# Shaping a minibinder for LSm1

A leucine on an exposed strand of the target sits at the heart of this binding site, with a hydrophobic patch on one side and a tyrosine-bearing helix nearby. The target is U6 snRNA-associated Sm-like protein LSm1 from Nosematidae, and its partner is a 63-residue minibinder.

Target sequence: MDTLEINNEPQENVQQEIEDSFREYEQYLNQQVVVMLKDNKFYYGILKSFDQYNSITLNYSVERIFYENMYAEKYHGLLVIRGDTISLIGISQNNFKNYKKQDFNFIFNLLNNKLEK

Starting binder: GHYFTATPENIEAVRELLEAMIPPEGAEVRMLFQRDEGAEELKDVAERLLAEAGVSNYRIVIS

Here is the predicted structure of the unmutated complex.
Amino acid sequence: MDTLEINNEPQENVQQEIEDSFREYEQYLNQQVVVMLKDNKFYYGILKSFDQYNSITLNYSVERIFYENMYAEKYHGLLVIRGDTISLIGISQNNFKNYKKQDFNFIFNLLNNKLEK
Amino acid sequence: GHYFTATPENIEAVRELLEAMIPPEGAEVRMLFQRDEGAEELKDVAERLLAEAGVSNYRIVIS
Repeated sequence: MDTLEINNEPQENVQQEIEDSFREYEQYLNQQVVVMLKDNKFYYGILKSFDQYNSITLNYSVERIFYENMYAEKYHGLLVIRGDTISLIGISQNNFKNYKKQDFNFIFNLLNNKLEK
Repeated sequence: GHYFTATPENIEAVRELLEAMIPPEGAEVRMLFQRDEGAEELKDVAERLLAEAGVSNYRIVIS
């Protein structure tokens, strides 16, 4: 009973989901986006391309890491991100006024020490 | 796994993400989640955090 319903429902839902994904990604093209990966890495940049597997390219990309009220960033330029590593993409304001910018290695070491404890 | 779970660490990561996405003056927050086993839980967390921030003008798509 459930297997027949699953087969029919996933096929129809997959086609609609692909169309919904393309519509949303099209609205994000050439805009500043933030991307959260499944390992909680944050990348920011201008969305330049996407494909049917949700793999993307970002131009002027920046990796950002956060610790308390601080953040740091590292520039990556043109970056290709595999779709299967993405949890979330959204329009970014690129505004961090509530955070104090710090050196990347400083924040990275704070994060590593916290995880060790 | 390789999908979102609502641990305290992961909830805080989403909070930090949303703070960078909330525009001044009430403009729409837009985001797209990859559909996987964690997507509905991520959406629930994001909606709760947006509500805590007083943000009602948002669009979240799971695809």

Every structure and binding effect here is computed rather than measured.

That leucine is Leu88. The binder's first strand pairs with the target strand around it, from Ser87 to Ile91, while the binder's first helix covers target Val34, Met36 and Phe42. Each candidate makes changes to the best binder so far, called the reference, and is compared with it.

## Leucine 42 to valine

Q: How does changing leucine 42 to valine affect this binder compared with the reference?

A: It probably underperforms the reference. Leu42, in the binder's second helix, rests against target Met36, Ser87 and Leu88. With valine, no reliable bound arrangement emerges, perhaps because the shorter, beta-branched side chain fits that surface poorly.

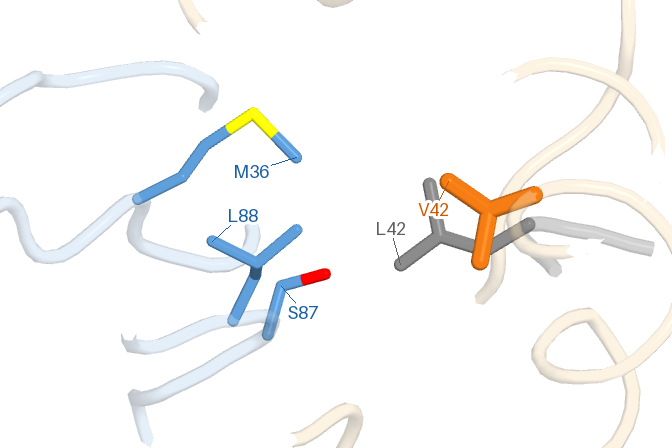
Leucine 42 to valine, with the old side chain in gray, the new one in orange, and target Met36, Ser87 and Leu88 in blue. Throughout, dashed lines are the polar contacts of just the one model drawn; the text counts only contacts that most of the models share.

## Glutamate 19 to leucine

Q: Does glutamate 19 to leucine improve binding, or is it a liability?

A: Neither; it is predicted to be neutral, and glutamate stays. Glu19, in the binder's first helix, hydrogen-bonds to target Tyr99, whereas leucine finds no lasting partner. Binder Glu16 also leaves target Phe66, and binder Arg35 loses its salt bridge to target Glu17, at little apparent cost.

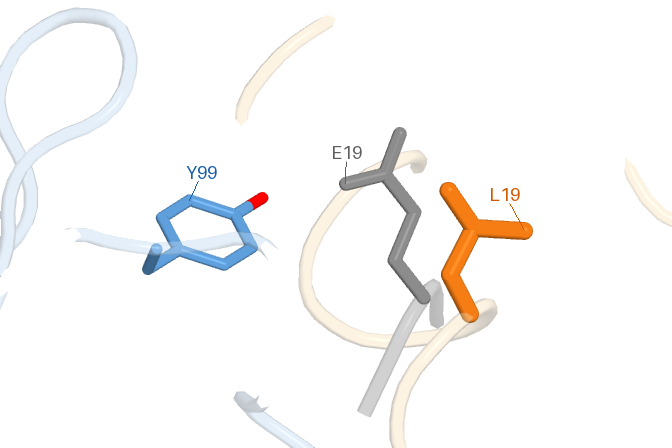
Glutamate 19 to leucine, beside target Tyr99.

## Isoleucine 22 to leucine

Q: Up, down or flat: binding after isoleucine 22 to leucine?

A: Down, as modelled, and the binder's placement becomes uncertain. Ile22 lies in a binder loop and only grazes target Gln93, so its contacts do not explain the drop.

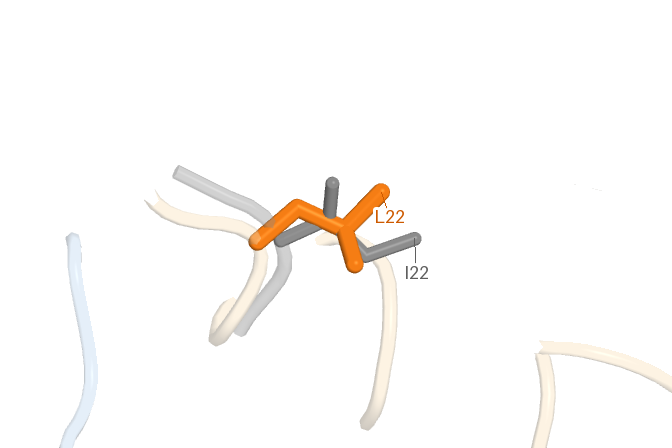
Isoleucine 22 to leucine, with no target residue near enough to draw.

## Methionine 21 to histidine

Q: Would methionine 21 to histidine count as affinity-maturing?

A: No, it erodes predicted affinity. Met21, in the binder's first helix, lies against target Val34 and Gly90. The candidate has no dependable docking position, suggesting that a stiff polar ring suits this nonpolar spot less than a flexible chain does.

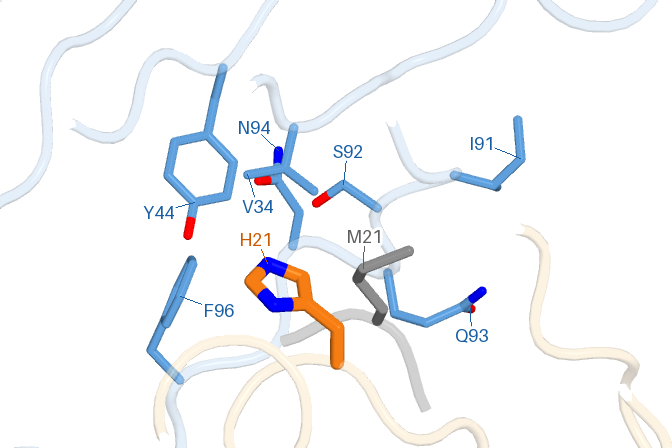
Methionine 21 to histidine, near target Val34, Tyr44, Ile91 and Phe96.

## Aspartate 36 to tryptophan and serine 63 to glutamate

Q: Where does binding stand with aspartate 36 to tryptophan plus serine 63 to glutamate?

A: Behind the reference in the prediction, with no trustworthy placement. Binder loop residue Asp36 forms a salt bridge with target Lys38, and the binder's terminal Ser63 hydrogen-bonds to the backbone of target Glu17 and Ser21. Disturbing either could be responsible.

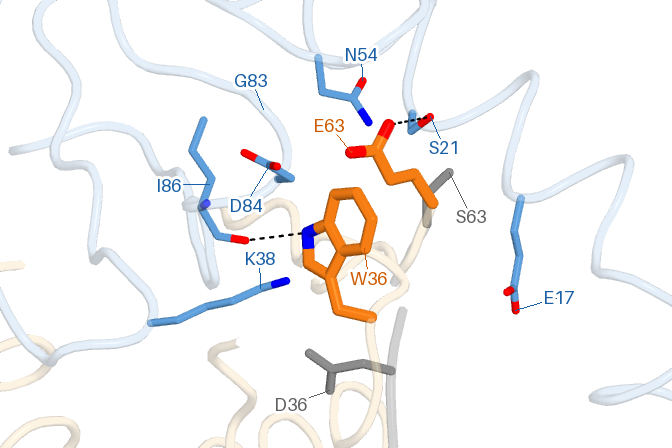
Aspartate 36 to tryptophan and serine 63 to glutamate, with target Glu17, Ser21, Lys38 and Asn54.

## Arginine 35 to methionine

Q: What does arginine 35 to methionine do to predicted binding?

A: Decline. The fall is large, and the binder no longer docks convincingly. Arg35, in a binder loop, forms a salt bridge with target Glu17, which uncharged methionine cannot do. Yet that bridge disappears harmlessly with glutamate 19 to leucine, so it is unlikely to be the whole explanation.

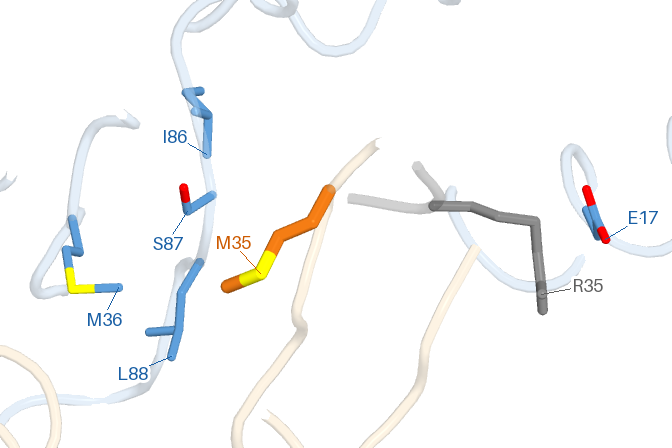
Arginine 35 to methionine, laid onto the reference's pose, with target Glu17, Met36, Ile86, Ser87 and Leu88.

## Leucine 32 to glycine

Q: How does the binder fare with leucine 32 to glycine?

A: It probably underperforms the reference, and its position on the target is unresolved. Leu32, in the binder's first strand, nestles against target Tyr25, Tyr28 and Ile89 while pairing with the Ile89 backbone. Glycine removes the side chain and may also loosen the strand.

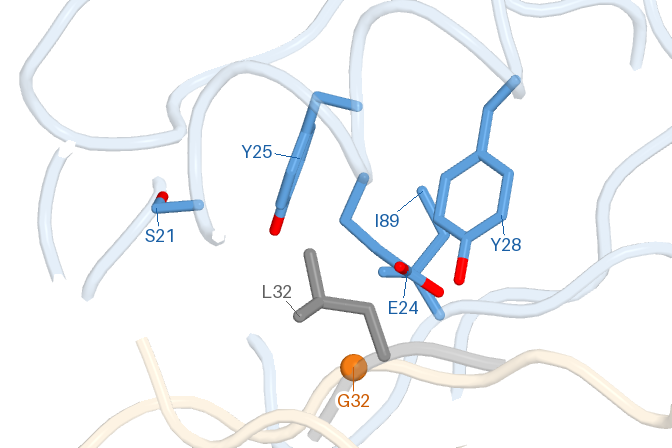
Leucine 32 to glycine, facing target Tyr25, Tyr28 and Ile89.

## Glutamate 16 to isoleucine

Q: Is glutamate 16 to isoleucine a help to binding or a liability?

A: It greatly improves predicted binding, and this candidate becomes the reference. Glu16, in the binder's first helix, touches target Phe66; isoleucine reaches target Phe42 as well. A hydrophobic side chain plausibly suits these rings better than a charge does. Binder Leu32 gives up a backbone hydrogen bond to target Tyr28.

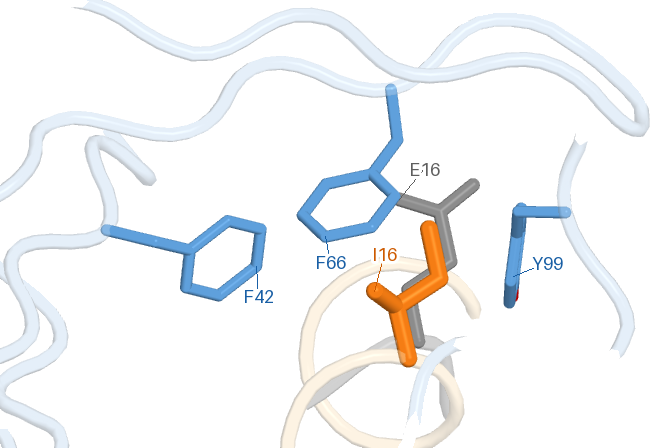
Glutamate 16 to isoleucine, with target Phe42, Phe66 and Tyr99.

## Glutamate 19 to glutamine

Q: Is binding up, down or flat after glutamate 19 to glutamine?

A: Flat, by prediction, so glutamate remains. Glutamine keeps the hydrogen bond to target Tyr99 and also leans on that residue. Since leucine is neutral too, neither the charge nor the bond seems essential.

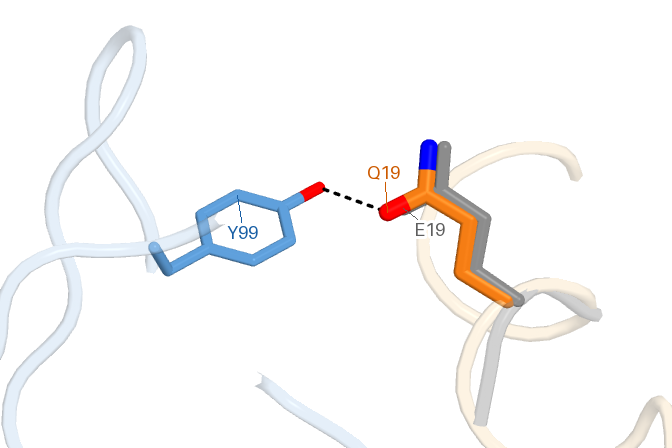
Glutamate 19 to glutamine, beside target Tyr99.

## Leucine 32 to tryptophan and serine 63 to leucine

Q: Would leucine 32 to tryptophan with serine 63 to leucine mature affinity?

A: No, computed affinity erodes sharply. Tryptophan trades contact with target Glu24 for Tyr28, while the new leucine touches target Ser21 and Glu24 but lacks serine's hydrogen bond to Ser21. Binder His2 also loses its bond to target Lys38, and binder Arg30 its salt bridge to Glu24. Neither change can be blamed alone.

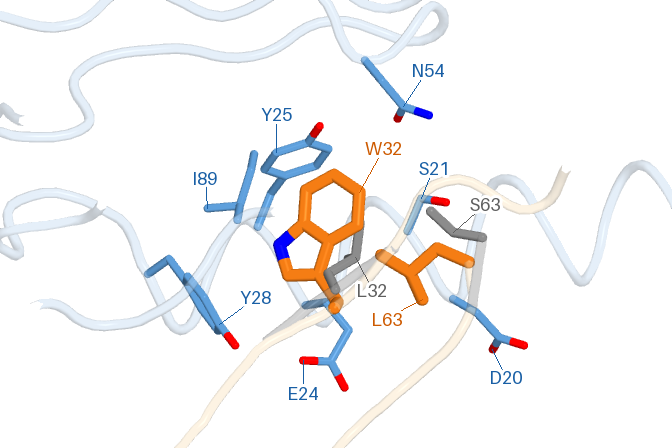
Leucine 32 to tryptophan and serine 63 to leucine, among target Ser21, Glu24, Tyr25, Tyr28 and Ile89.

## Leucine 32 to tyrosine

Q: Where does leucine 32 to tyrosine stand relative to the reference?

A: Far behind in predicted binding. Tyrosine keeps leucine's partners, adds target Ser21 and Tyr28, and hydrogen-bonds to target Asn54. However, binder Met31 loses its backbone bond to Tyr28, and binder Gln34 no longer packs against target Ser87. The larger ring may win its contacts by displacing its neighbours.

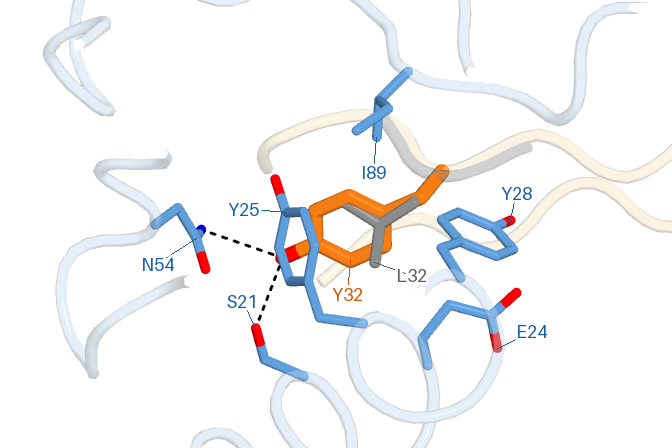
Leucine 32 to tyrosine, with target Tyr25, Tyr28, Asn54 and Ile89.

## Leucine 17 to glutamine and leucine 32 to phenylalanine

Q: Which word describes modelled binding after leucine 17 to glutamine plus leucine 32 to phenylalanine?

A: Decline, and a steep one. Leu17, in the binder's first helix, covers target Val34, Met36, Phe42 and Leu88. Glutamine gains a hydrogen bond to target Tyr44 but abandons Met36 and Leu88, and binder Ile16 slips off Phe42. The new phenylalanine adds contact with target Tyr28. Polarity in a greasy patch, crowding at the strand, or both could be at fault.

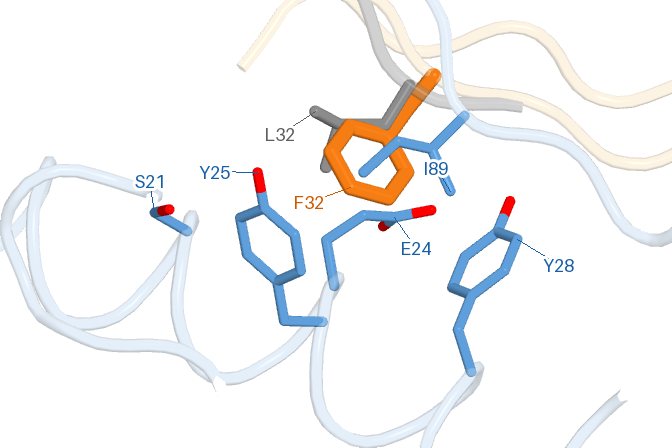
Leucine 32 to phenylalanine, with target Glu24, Tyr25, Tyr28 and Ile89.

## Serine 63 to lysine

Q: How does serine 63 to lysine compare with the reference?

A: It probably underperforms by a wide margin. Lysine stretches to target Tyr25 and Asn54, exchanging the hydrogen bond to target Ser21 for one to Asn54. Confining a long, charged chain without a salt bridge may cost more than those contacts return.

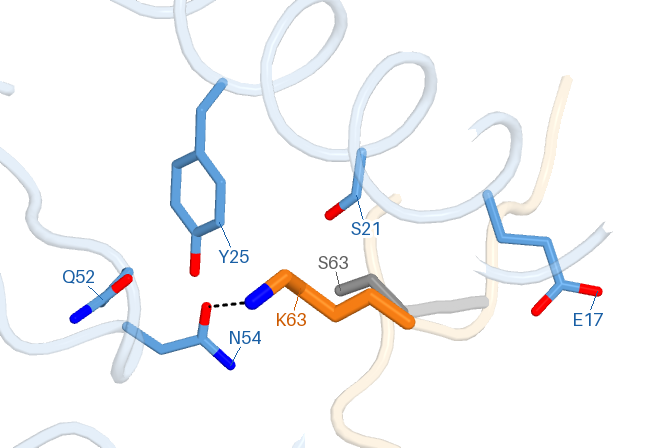
Serine 63 to lysine, near target Ser21, Tyr25 and Asn54.

## Serine 63 to valine

Q: Does serine 63 to valine improve binding, or is it a liability?

A: It improves modelled binding and joins the reference. Valine sits against target Ser21 and Tyr25 and hydrogen-bonds to Ser21 through its backbone. A compact nonpolar group seems to fit here, even though binder Arg30 lets go of target Glu24, Gln27 and Tyr28.

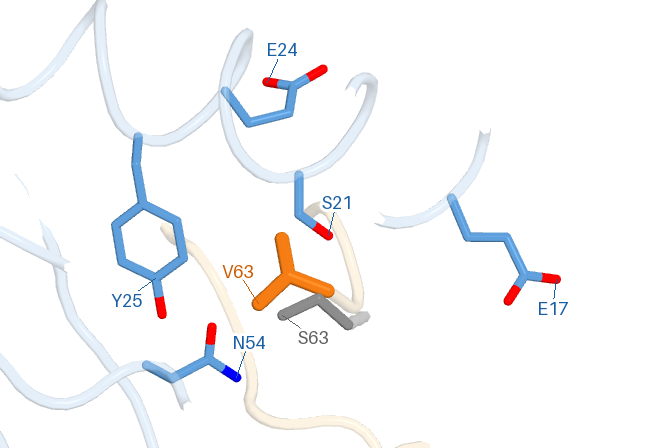
Serine 63 to valine, near target Ser21, Glu24 and Tyr25.

## Valine 14 to isoleucine and leucine 42 to isoleucine

Q: Up, down or flat: binding after valine 14 to isoleucine plus leucine 42 to isoleucine?

A: Down, in the prediction. Position 14 in the binder's first helix still touches target Met36, but binder Leu17 no longer does. Binder Ile42 keeps target Leu88 and loses Ser87. Either change could be upsetting a close fit.

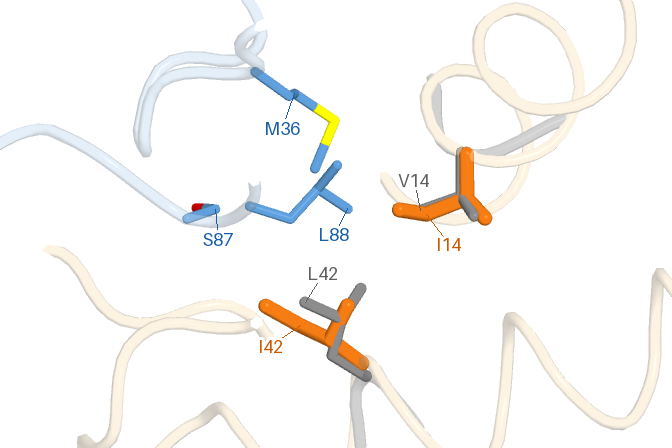
Valine 14 to isoleucine and leucine 42 to isoleucine, with target Met36, Ser87 and Leu88.

## Leucine 17 to tryptophan

Q: Is leucine 17 to tryptophan an affinity-maturing change?

A: No, it severely erodes expected affinity. Tryptophan retains leucine's partners, adds target Ile89 and Gly90, and hydrogen-bonds to the backbone of target Val34. Meanwhile binder Arg30 and Leu32 lose packing against target Ile91 and Glu24, respectively, hinting that the bulky ring disturbs the binder's strand.

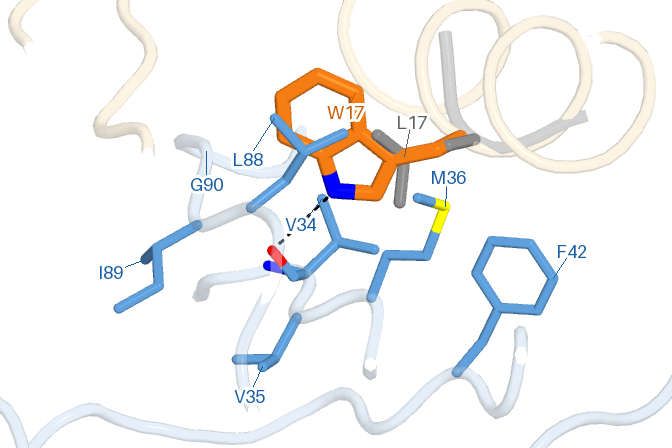
Leucine 17 to tryptophan, among target Val34, Met36, Phe42, Leu88 and Gly90.

## Alanine 13 to leucine and valine 61 to arginine

Q: Where do alanine 13 to leucine and valine 61 to arginine leave binding?

A: Far behind the reference, as computed. In the binder's first helix, leucine touches target Phe42 as well as alanine's partner, Asn40. In its second strand, arginine keeps valine's contact with target Glu24 and adds a salt bridge. Binder Glu19 loses packing against target Tyr99, but the contacts do not account for so large a fall.

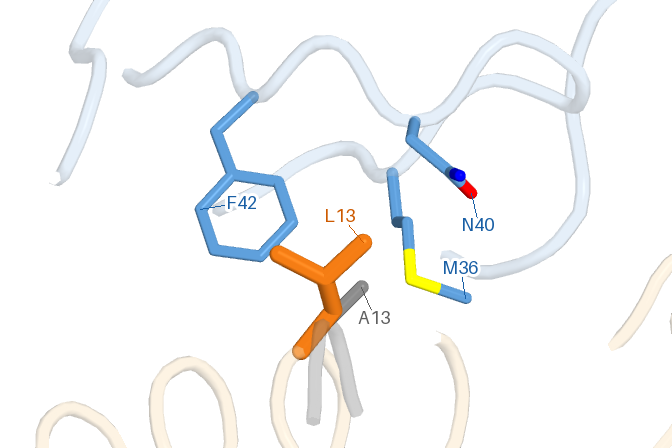
Alanine 13 to leucine, with target Met36, Asn40 and Phe42.

## Valine 61 to histidine

Q: What is the predicted binding consequence of valine 61 to histidine?

A: Decline. Histidine stays against target Glu24 and adds a hydrogen bond to it, but binder Gln34 loses contact with target Tyr25 and Ile86. Valine's preference for strands may support the binder's shape better.

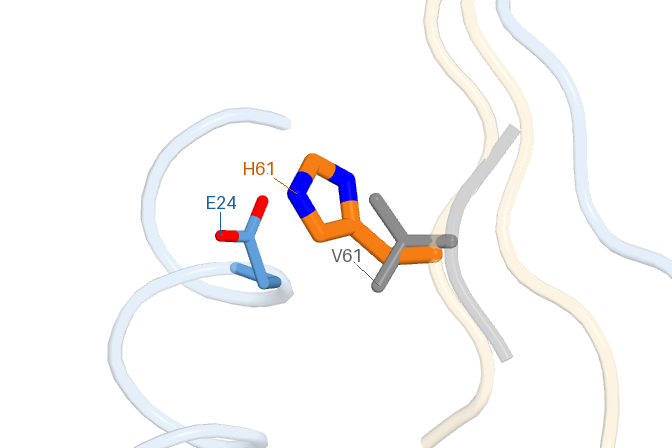
Valine 61 to histidine, beside target Glu24.

## Alanine 20 to serine and proline 23 to glycine

Q: How do alanine 20 to serine and proline 23 to glycine affect the binder?

A: It probably outperforms the reference, and both changes are kept. Ala20, in the binder's first helix, touches target Phe96 and makes backbone hydrogen bonds with target Gln93 and Asn94. Serine preserves these, adding a hydrogen bond to target Tyr44 and a backbone bond with target Asn95, which binder Ile22 now reaches too. In the binder loop, glycine only brushes Gln93, where proline rests against it. The hydroxyl, a freer loop, or both may help.

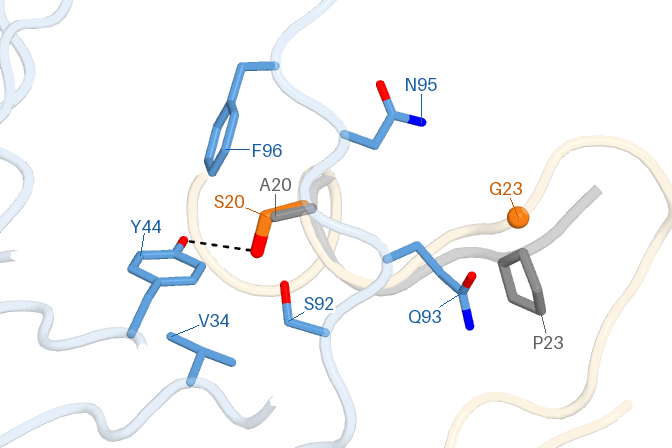
Alanine 20 to serine and proline 23 to glycine, with target Tyr44, Gln93, Asn95 and Phe96.

## What LSm1 wants from a binder

The best design carries glutamate 16 to isoleucine, alanine 20 to serine, proline 23 to glycine and serine 63 to valine. Its interface is confidently modelled, and its predicted binding is far better than that of the starting binder.

Final binder: GHYFTATPENIEAVRILLESMIGPEGAEVRMLFQRDEGAEELKDVAERLLAEAGVSNYRIVIV

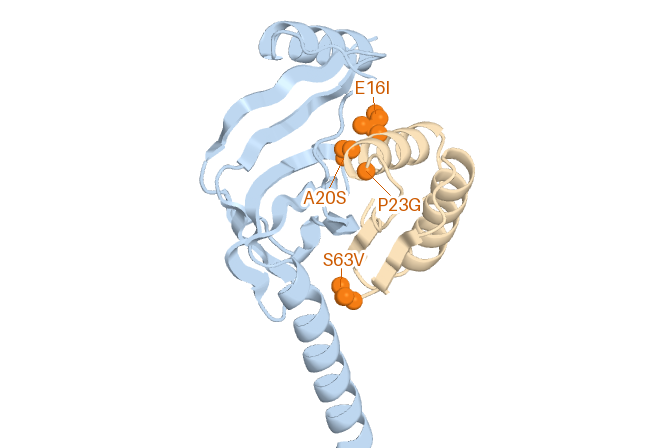
The whole final complex, with the target pale blue, the binder pale orange, and side chains that differ from the start as orange spheres.

The predictions favor a binder strand paired with target Ser87 to Ile91, supported by medium-sized hydrophobic side chains. On the binder, that means leucines at 17 and 42 over target Leu88, methionine at 21 against target Val34, and leucine at 32 beside target Tyr25 and Tyr28. They also favor isoleucine at 16 against target Phe42 and Phe66, and compact valines at 61 and 63 along the target helix.

Around this core, they favor binder Ser20 with Gly23, tested only as a pair, and keeping Ile22 and Arg35, although the arginine shows no steady target contact in the final complex. Binder position 19 is tolerant.

They disfavor tryptophan at binder position 17, histidine at 21 or 61, glycine or tyrosine at 32, valine at 42 and lysine at 63. Other rings at 32 also fare badly, though only tested alongside a second change. Across this site, the predictions tend to favor a side chain that fits without unsettling its neighbours over a larger one that touches more of the target.